User: The target is an iron-sulfur cluster assembly accessory protein from Bacteroidales.

Target sequence: MKLSEKAKKELTRVLDETGENANGIRIYNSQGCCGTSIQMDVASHAENGETAINIDGIDFYIENVLIETLTDVTLDHNGFGFLMNGLKKESGGCCC

Starting nanobody, numbered sequentially along the chain: EVQLVESGGGLVQAGGSLRLSCVASGITIENKVLAWYRQPPGNERDWVATIVLSNTNYADSVKGRFTVSRDNAKNTLYLQMNSLEPEDTATYYCWDYFTGIWGQGTLVTVSS

The predicted pose of the binder on its target:
């Protein structure tokens, strides 16, 4: 996974605002009624089944099952939200 | 699918109080970066407040009057608005920083 300059800037700002309650970003699968989605949280450590990776000076705690999925992804920010560019196809339509 | 649904807007007289709610689904709000924005009629959306973990930040125009909070058990973000002024009239939106998702908005009208 790569970071754009915009994404790096935004994540650095957010982590500064946590006031030492978090030091990195967790990336994980979240299960919904339509399958899984990749989500991000602020976090302080890697949990079981996660790998700690430093990218451009930012600590990420990534679920092991996502490492291959995120290999070709660039995390970007468009001024309003984060984008995962290069992410493979979505899970499909929602049943809820 | 991530959804944010605002409620609690309405008509209130100047000096009054109102509490807005934003119910989230498809995400757990506890460790998210969440914000309130507002869009006055005919204007762009303005930042109001942000909450991450126990840390809150406010726009200068609302400091001391508005309080953002969350209830993790109800997966709900709140905006307590006190000492309302006509200039606070706007559609209020909750926003999730990481997904970039907006709610549909709730209209607040403050009459003088």
């Amino acid at each position: 996974m790569k970071l754009s300059e915009k994404a790096k800037k935004e994540l650095t700002r957010v982590l500064d605002e946590t006031g030492e309650n978090a030091n990195g970003i967790r990336i994980y699968n979240s299960q919904g009624c339509c399958g899984t989605s990749i989500q991000m949280d602020v976090a302080s450590h890697a949990e079981n089944g996660e790998t700690a990776i430093n990218i451009d000076g930012i600590d990420f705690y990534i679920e092991n099952v996502l490492i291959e999925t995120l290999t070709d992804v660039t995390l970007d920010h468009n001024g309003f939200g984060f984008l995962m560019n290069g992410l493979k196809k979505e899970s499909g339509g929602c049943c809820c | 699918e991530v959804q944010l649904v605002e409620s609690g807007g309405g008509l209130v007289q100047a000096g009054g109080s109102l509490r807005l709610s934003c119910v989230a689904s498809g995400i757990t709000i506890e460790n998210k970066v969440l914000a309130w924005y507002r869009q006055p009629p005919g204007n762009e959306r303005d930042w109001v407040a942000t909450i991450v973990l126990s840390n809150t930040n406010y726009a200068d125009s609302v400091k001391g009057r508005f309080t953002v909070s969350r209830d993790n058990a109800k997966n709900t973000l709140y905006l307590q608005m006190n000492s309302l002024e006509p200039e606070d009239t706007a559609t209020y939106y909750c926003w999730d920083y990481f997904t970039g998702i907006w709610g549909q908005g709730t209209l607040v009208t403050v009459s003088s």

No assay is involved, so structures and effects on binding alike are model predictions.

The first trial is Val33Tyr in the binder's CDR1, where valine only grazes the target's Val14 and Val42. Is predicted binding increased, decreased or unchanged?

Reply: Increased, and this becomes the baseline. Tyr33 lies against the target's Val14 and Glu17 and hydrogen-bonds to Arg13 and Glu17. Its length and hydroxyl probably let it engage a helix that valine hardly reaches.

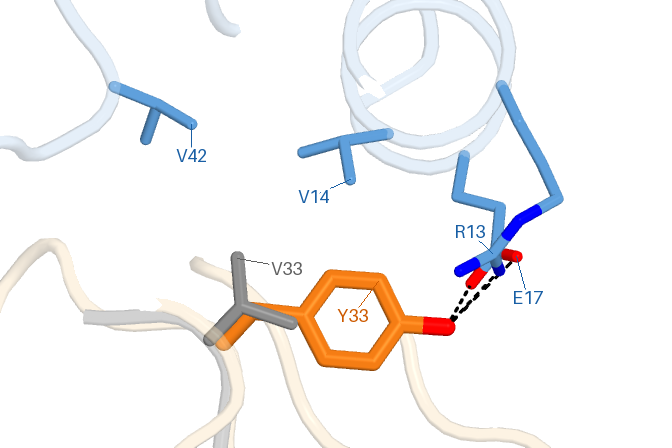
Val33Tyr beside the target's Arg13, Val14, Glu17 and Val42, with the old side chain gray, the new one orange and target residues blue. Dashes in these pictures mark polar contacts in a single prediction; the text counts only contacts that most of the models share.

User: Would Tyr33Lys, replacing that tyrosine and its hydrogen bonds, be predicted to mature affinity?

Reply: Yes, and it is kept. Lys33 still touches the target's Val14 and forms a salt bridge with Glu17. Pairing charges seems worth more here than a neutral hydrogen bond.

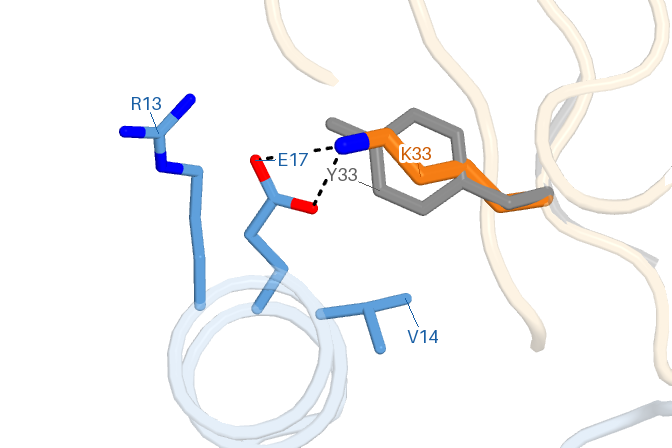
Tyr33Lys with the target's Arg13, Val14 and Glu17.

User: The binder's Gly26 makes a backbone hydrogen bond to the target's Gln39. Lys32 bonds to Tyr28 and the Met40 backbone and touches Asp41, while Asn55 in CDR2 bonds to the Glu17 backbone. Does Gly26Phe/Lys32Arg/Asn55Thr reduce predicted affinity?

Reply: No, it seems to rise, and all three mutations carry forward. Phe26 rests on the target's Gly32 and Cys33, its backbone now bonding to Ser30. Arg32 bonds to Gln39 and the Met40 backbone, and Thr55 keeps the Glu17 bond. The ring's added surface may help, but no mutation can be credited individually.

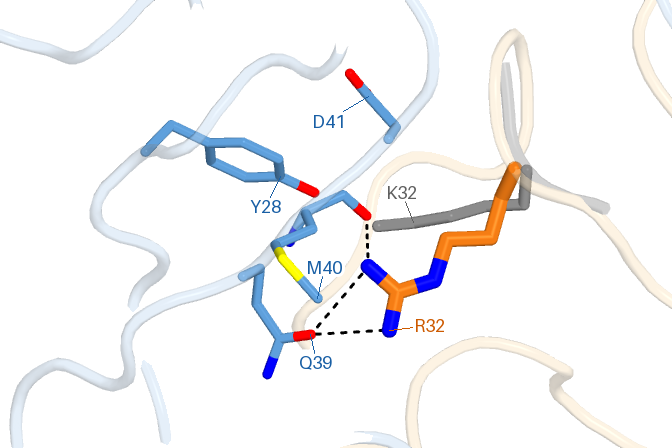
Lys32Arg with the target's Tyr28, Gln39, Met40 and Asp41.

User: The binder's Ile27 now leans on the target's Gln39. Is Ile27Val a predicted gain, loss or neutral change?

Reply: Neutral, so the baseline stands. Val27 only brushes the target's Tyr28, Ser30 and Gln39, suggesting that isoleucine's extra carbon contributes little.

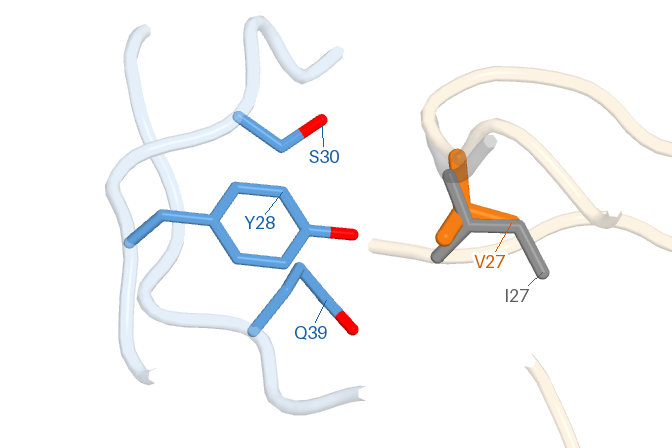
Ile27Val with the target's Tyr28, Ser30 and Gln39.

User: The binder's Lys33 touches the target's Val14 and pairs with Glu17. How would you classify the effect of Lys33Tyr?

Reply: Predicted binding decreases, so lysine stays. Tyrosine contacts both residues and hydrogen-bonds to Glu17, but the salt bridge is gone, which again points to the value of charge.

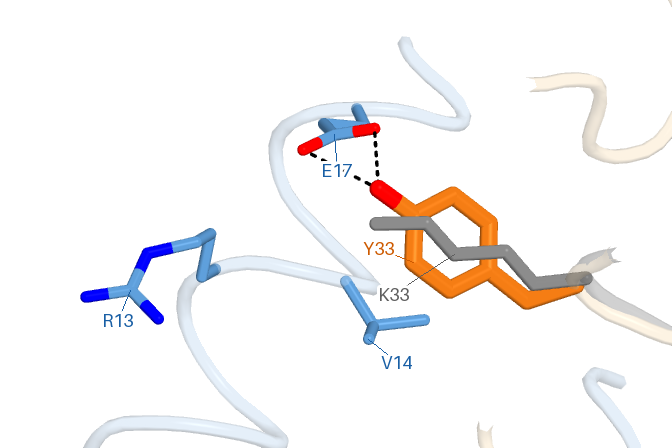
Lys33Tyr with the target's Arg13, Val14 and Glu17.

User: The binder's Phe26 covers the target's Gly32 and Cys33, Val52 in CDR2 touches Thr18 and Val42, and Phe98 in CDR3 sits against Met40, Asp41 and Phe82. Is Phe26Met/Val52Lys/Phe98Ser affinity-maturing?

Reply: No, predicted affinity erodes sharply, and the model cannot place the binder reliably. Removing rings and putting a charge against nonpolar surface could each contribute.

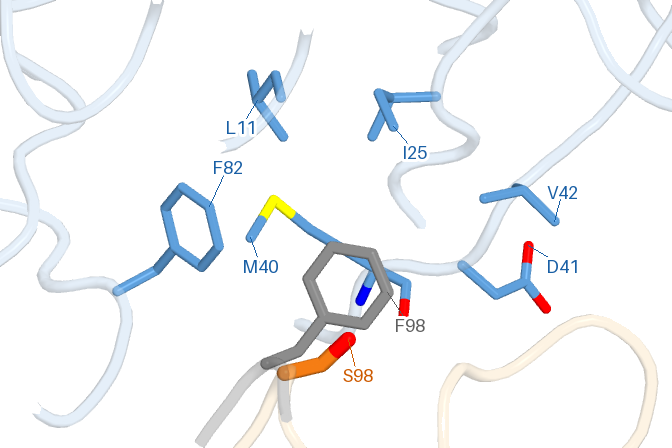
Phe98Ser, laid onto the earlier pose, with the target's Ile25, Met40, Val42 and Phe82.

User: The binder's Ile27 contacts the target's Gln39, Thr28 skims Tyr28 and Asp41, and Thr99 in CDR3 skims Gln39, Phe80 and Gly81. Does Ile27Val/Thr28Pro/Thr99Ser weaken binding?

Reply: No, predicted affinity rises, making this the baseline. Val27 holds the Gln39 contact, while Pro28 and Ser99 hardly meet the target. Elsewhere, the binder's Arg32 gains a bond to the target's Tyr28 and Phe98 reaches Val14, though it loses a backbone bond to Phe82. Proline might stiffen CDR1, but the contacts give no clear explanation.

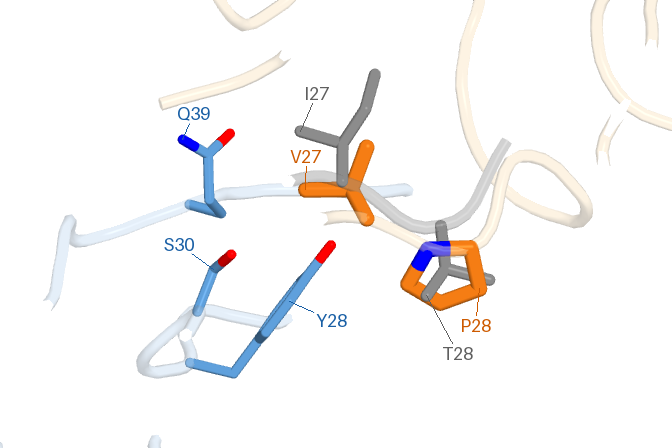
Ile27Val and Thr28Pro with the target's Tyr28, Ser30 and Gln39.

User: The binder's Val27 touches the target's Gln39, and Val52 meets Glu17, Thr18 and Val42. Phe98 nestles among Val14, Ile25, Met40, Asp41, Val42 and Phe82. What label fits Val27Ser/Val52Tyr/Phe98His?

Reply: A large predicted loss, with no dependable binding arrangement. Polar histidine may suit that mostly hydrophobic pocket poorly, though the other mutations could matter as much.

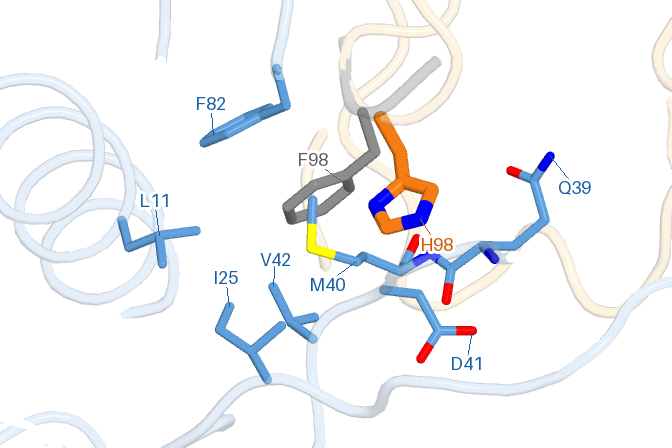
Phe98His, laid onto the earlier pose, with the target's Ile25, Met40, Val42 and Phe82.

User: Val52Gly/Leu53Val/Phe98Tyr alters two of those binder positions plus Leu53, which lies against the target's Thr18, Asn21 and Val42. Does binding go up, down or neither?

Reply: Far down in the prediction, and the binder's position becomes uncertain. Shrinking the CDR2 side chains probably removes packing, and the pocket may not accommodate tyrosine's hydroxyl.

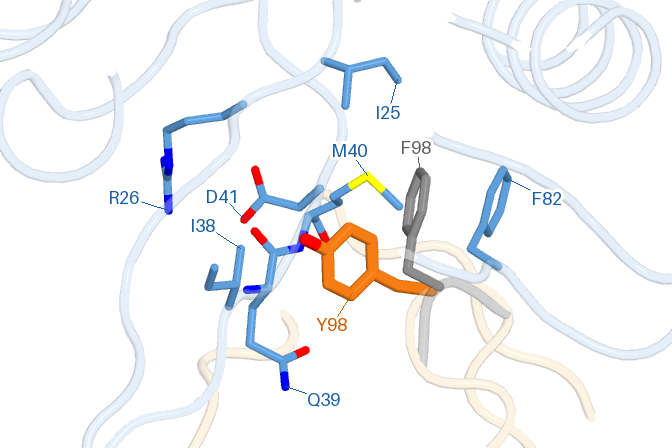
Phe98Tyr, laid onto the earlier pose, with the target's Ile25, Met40, Asp41 and Phe82.

User: The binder's Phe26 touches the target's Gly32, Val27 touches Gln39, and Arg32 bonds to Tyr28, Gln39 and the Met40 backbone. Would Phe26Gly/Val27Ile/Arg32Lys, restoring the starting residues, mature affinity?

Reply: No, predicted affinity falls steeply. Gly26 keeps the backbone bond to the target's Ser30 but loses Gly32, and Lys32 picks up Asp41 but loses Tyr28. Since isoleucine and valine scored alike earlier, positions 26 and 32 are the likelier causes.

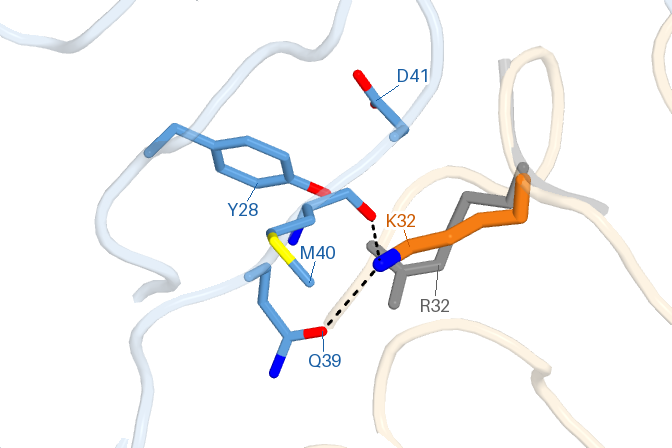
Arg32Lys with the target's Tyr28, Gln39, Met40 and Asp41.

User: The binder's Tyr97 hydrogen-bonds to the target's Glu10 and touches Val14 and Phe82. Does Arg32Tyr/Leu53Phe/Tyr97His, which also replaces the bonding arginine and the leucine beside the target's Val42, lower affinity?

Reply: Yes, it is predicted to drop greatly, and no convincing complex emerges. The new rings may crowd the interface and histidine may fall short of Glu10, but these effects cannot be separated.

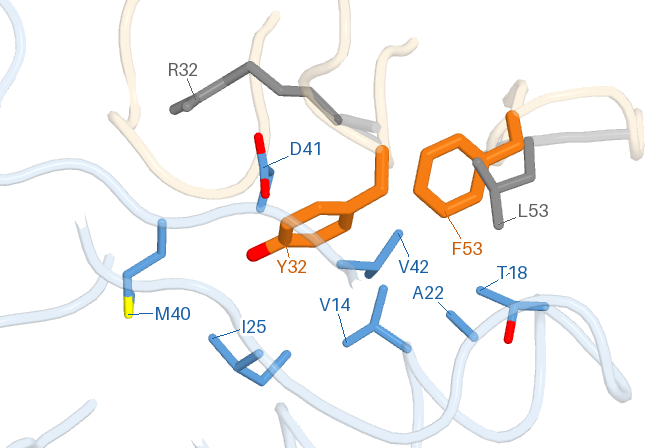
Leu53Phe and Arg32Tyr, laid onto the earlier pose, with the target's Thr18, Met40, Asp41 and Val42.

User: Phe98Ile alone changes the binder residue in the pocket by the target's Ile25, Val42 and Phe82. Gain, loss or neutral?

Reply: A large predicted loss. Ile98 retains only Met40, and the binder's Asn31, Arg32 and Lys33 also shed contacts. Hydrophobicity is apparently not enough: the broad ring seems needed to fill the pocket and seat CDR1.

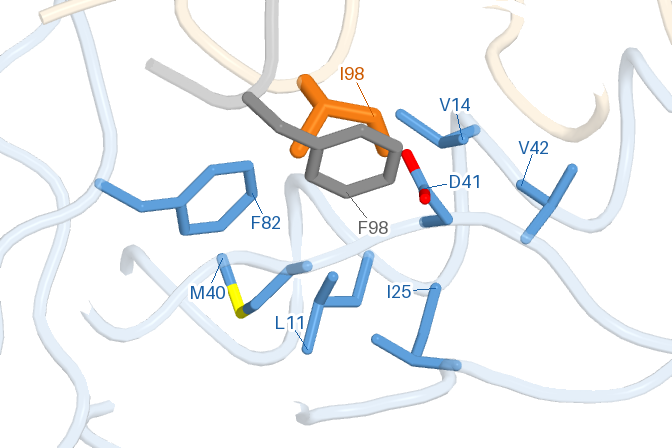
Phe98Ile with the target's Val14, Ile25, Met40, Val42 and Phe82.

User: Arg32Met/Leu53Ser/Phe98Val replaces the binder's hydrogen bonds around the target's Gln39 and two side chains touching Val42. How does binding change?

Reply: It is predicted to decrease heavily, with no trustworthy placement. Methionine cannot reproduce arginine's bonds, and valine probably fills the pocket no better than isoleucine.

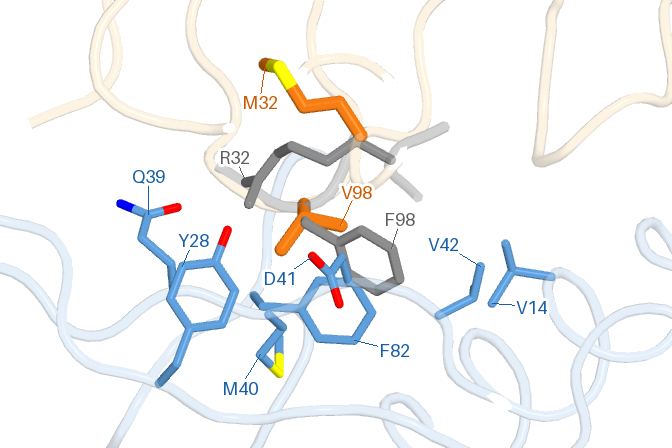
Phe98Val and Arg32Met, laid onto the earlier pose, with the target's Tyr28, Gln39, Val42 and Phe82.

User: The binder's Thr55 touches the target's Glu17 and bonds to its backbone, Gly100 just reaches Phe80, and Arg32 bonds around Gln39. Is Arg32Trp/Thr55Asp/Gly100Arg a maturing change?

Reply: No, predicted affinity erodes badly, and the model finds no firm docking. Losing arginine's bonds, adding bulk and placing an acid beside Glu17 are all plausible causes.

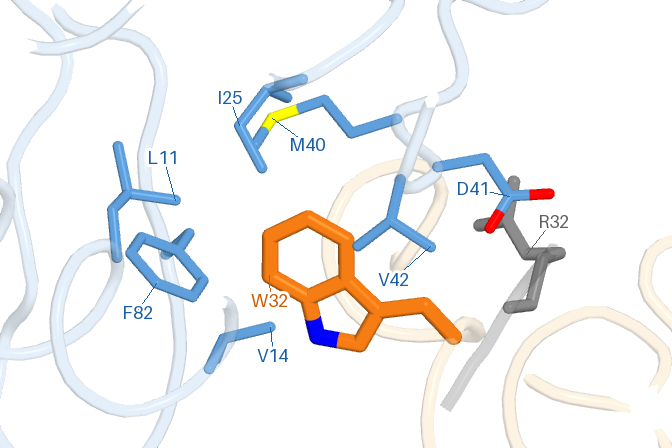
Arg32Trp with the target's Met40, Asp41, Val42 and Phe82.

User: Does Val27Ser alone, at the binder's contact with the target's Gln39, reduce affinity?

Reply: Yes, greatly in the prediction. Ser27 makes no lasting contact, and neighbouring Phe26 loses the target's Ser30 and Gly32. A branched nonpolar residue, whether valine or isoleucine, probably holds this stretch of loop in place.

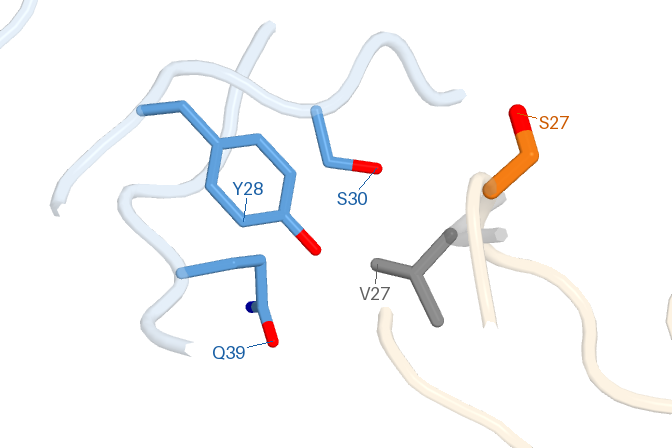
Val27Ser with the target's Tyr28, Ser30 and Gln39.

User: The binder's Pro28 grazes the target's Tyr28, Ser99 grazes Gln39, and Arg32 bonds to both. How would you label Pro28Tyr/Arg32Asn/Ser99Arg?

Reply: A large predicted loss. The new tyrosine rests against the target's Tyr28 with a backbone hydrogen bond, and Arg99 bonds to Gln39, but Asn32 merely brushes Asp41. The added contacts apparently fail to make up for arginine's lost bonds.

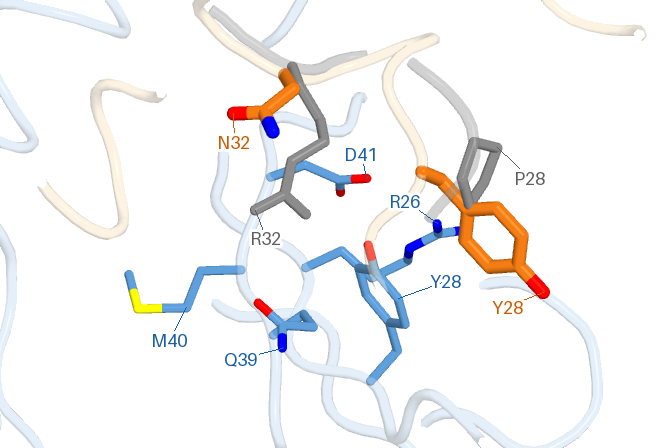
Arg32Asn and Pro28Tyr with the target's Tyr28, Gln39, Met40 and Asp41.

User: The binder's Ser54 in CDR2 hydrogen-bonds to the target's Asn21. Does Ser54Glu increase binding, decrease it or leave it unchanged?

Reply: Predicted binding is about unchanged, and serine stays. Glu54 scarcely reaches Asn21, so that bond appears dispensable.

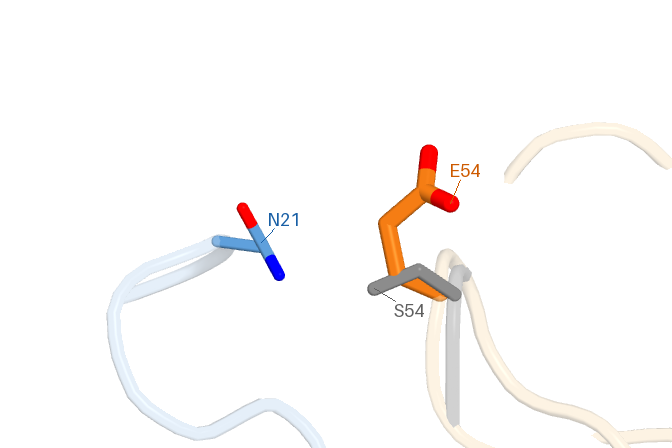
Ser54Glu with the target's Asn21.

User: Would Arg32Leu alone, replacing the binder's link to the target's Tyr28, Gln39 and Met40, mature affinity?

Reply: No, predicted affinity drops sharply, leaving no credible bound structure. Leucine has neither arginine's reach nor its charged, hydrogen-bonding tip, which this polar site seems to need.

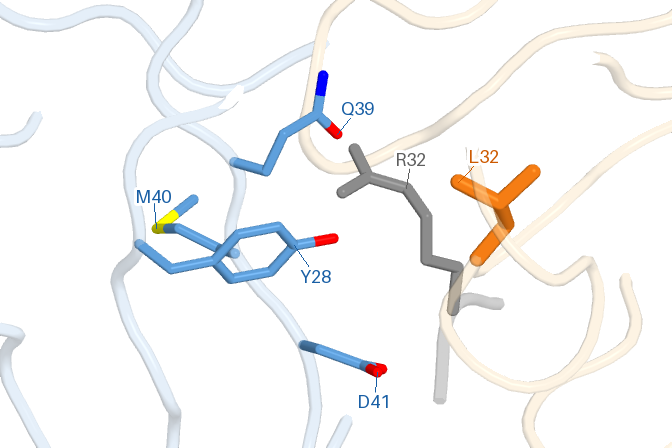
Arg32Leu with the target's Tyr28, Gln39, Met40 and Asp41.

User: Which design is best overall, and what does this target want?

Reply: The best carries Gly26Phe/Ile27Val/Thr28Pro/Lys32Arg/Val33Lys/Asn55Thr/Thr99Ser. It is predicted to bind far better than the start, with a confidently modelled interface.

Its sequence is: EVQLVESGGGLVQAGGSLRLSCVASFVPIENRKLAWYRQPPGNERDWVATIVLSTTNYADSVKGRFTVSRDNAKNTLYLQMNSLEPEDTATYYCWDYFSGIWGQGTLVTVSS

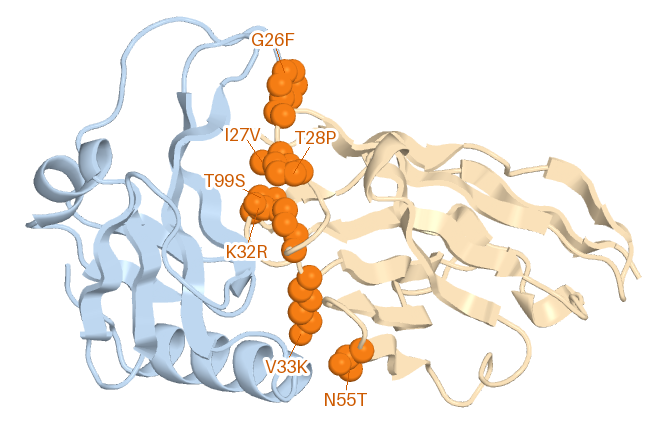
The final complex, with the target pale blue, the binder pale orange and side chains that differ from the start as orange spheres.

The predictions favor a binder with phenylalanine at 98, filling the target's pocket around Ile25, Met40, Val42 and Phe82, and arginine at 32, bonding to Tyr28, Gln39 and the Met40 backbone. They also favor lysine at 33 opposite the target's Glu17, despite nearby Arg13, and valine or isoleucine at 27.

The binder's Phe26, Val52, Leu53 and Tyr97 supply further packing and look worth keeping, although they change only alongside other mutations. Position 54 tolerates glutamate. The predictions argue against trading the ring at 98 for an aliphatic side chain, putting a short or nonpolar residue at 32, giving up the charge at 33, or using serine at 27.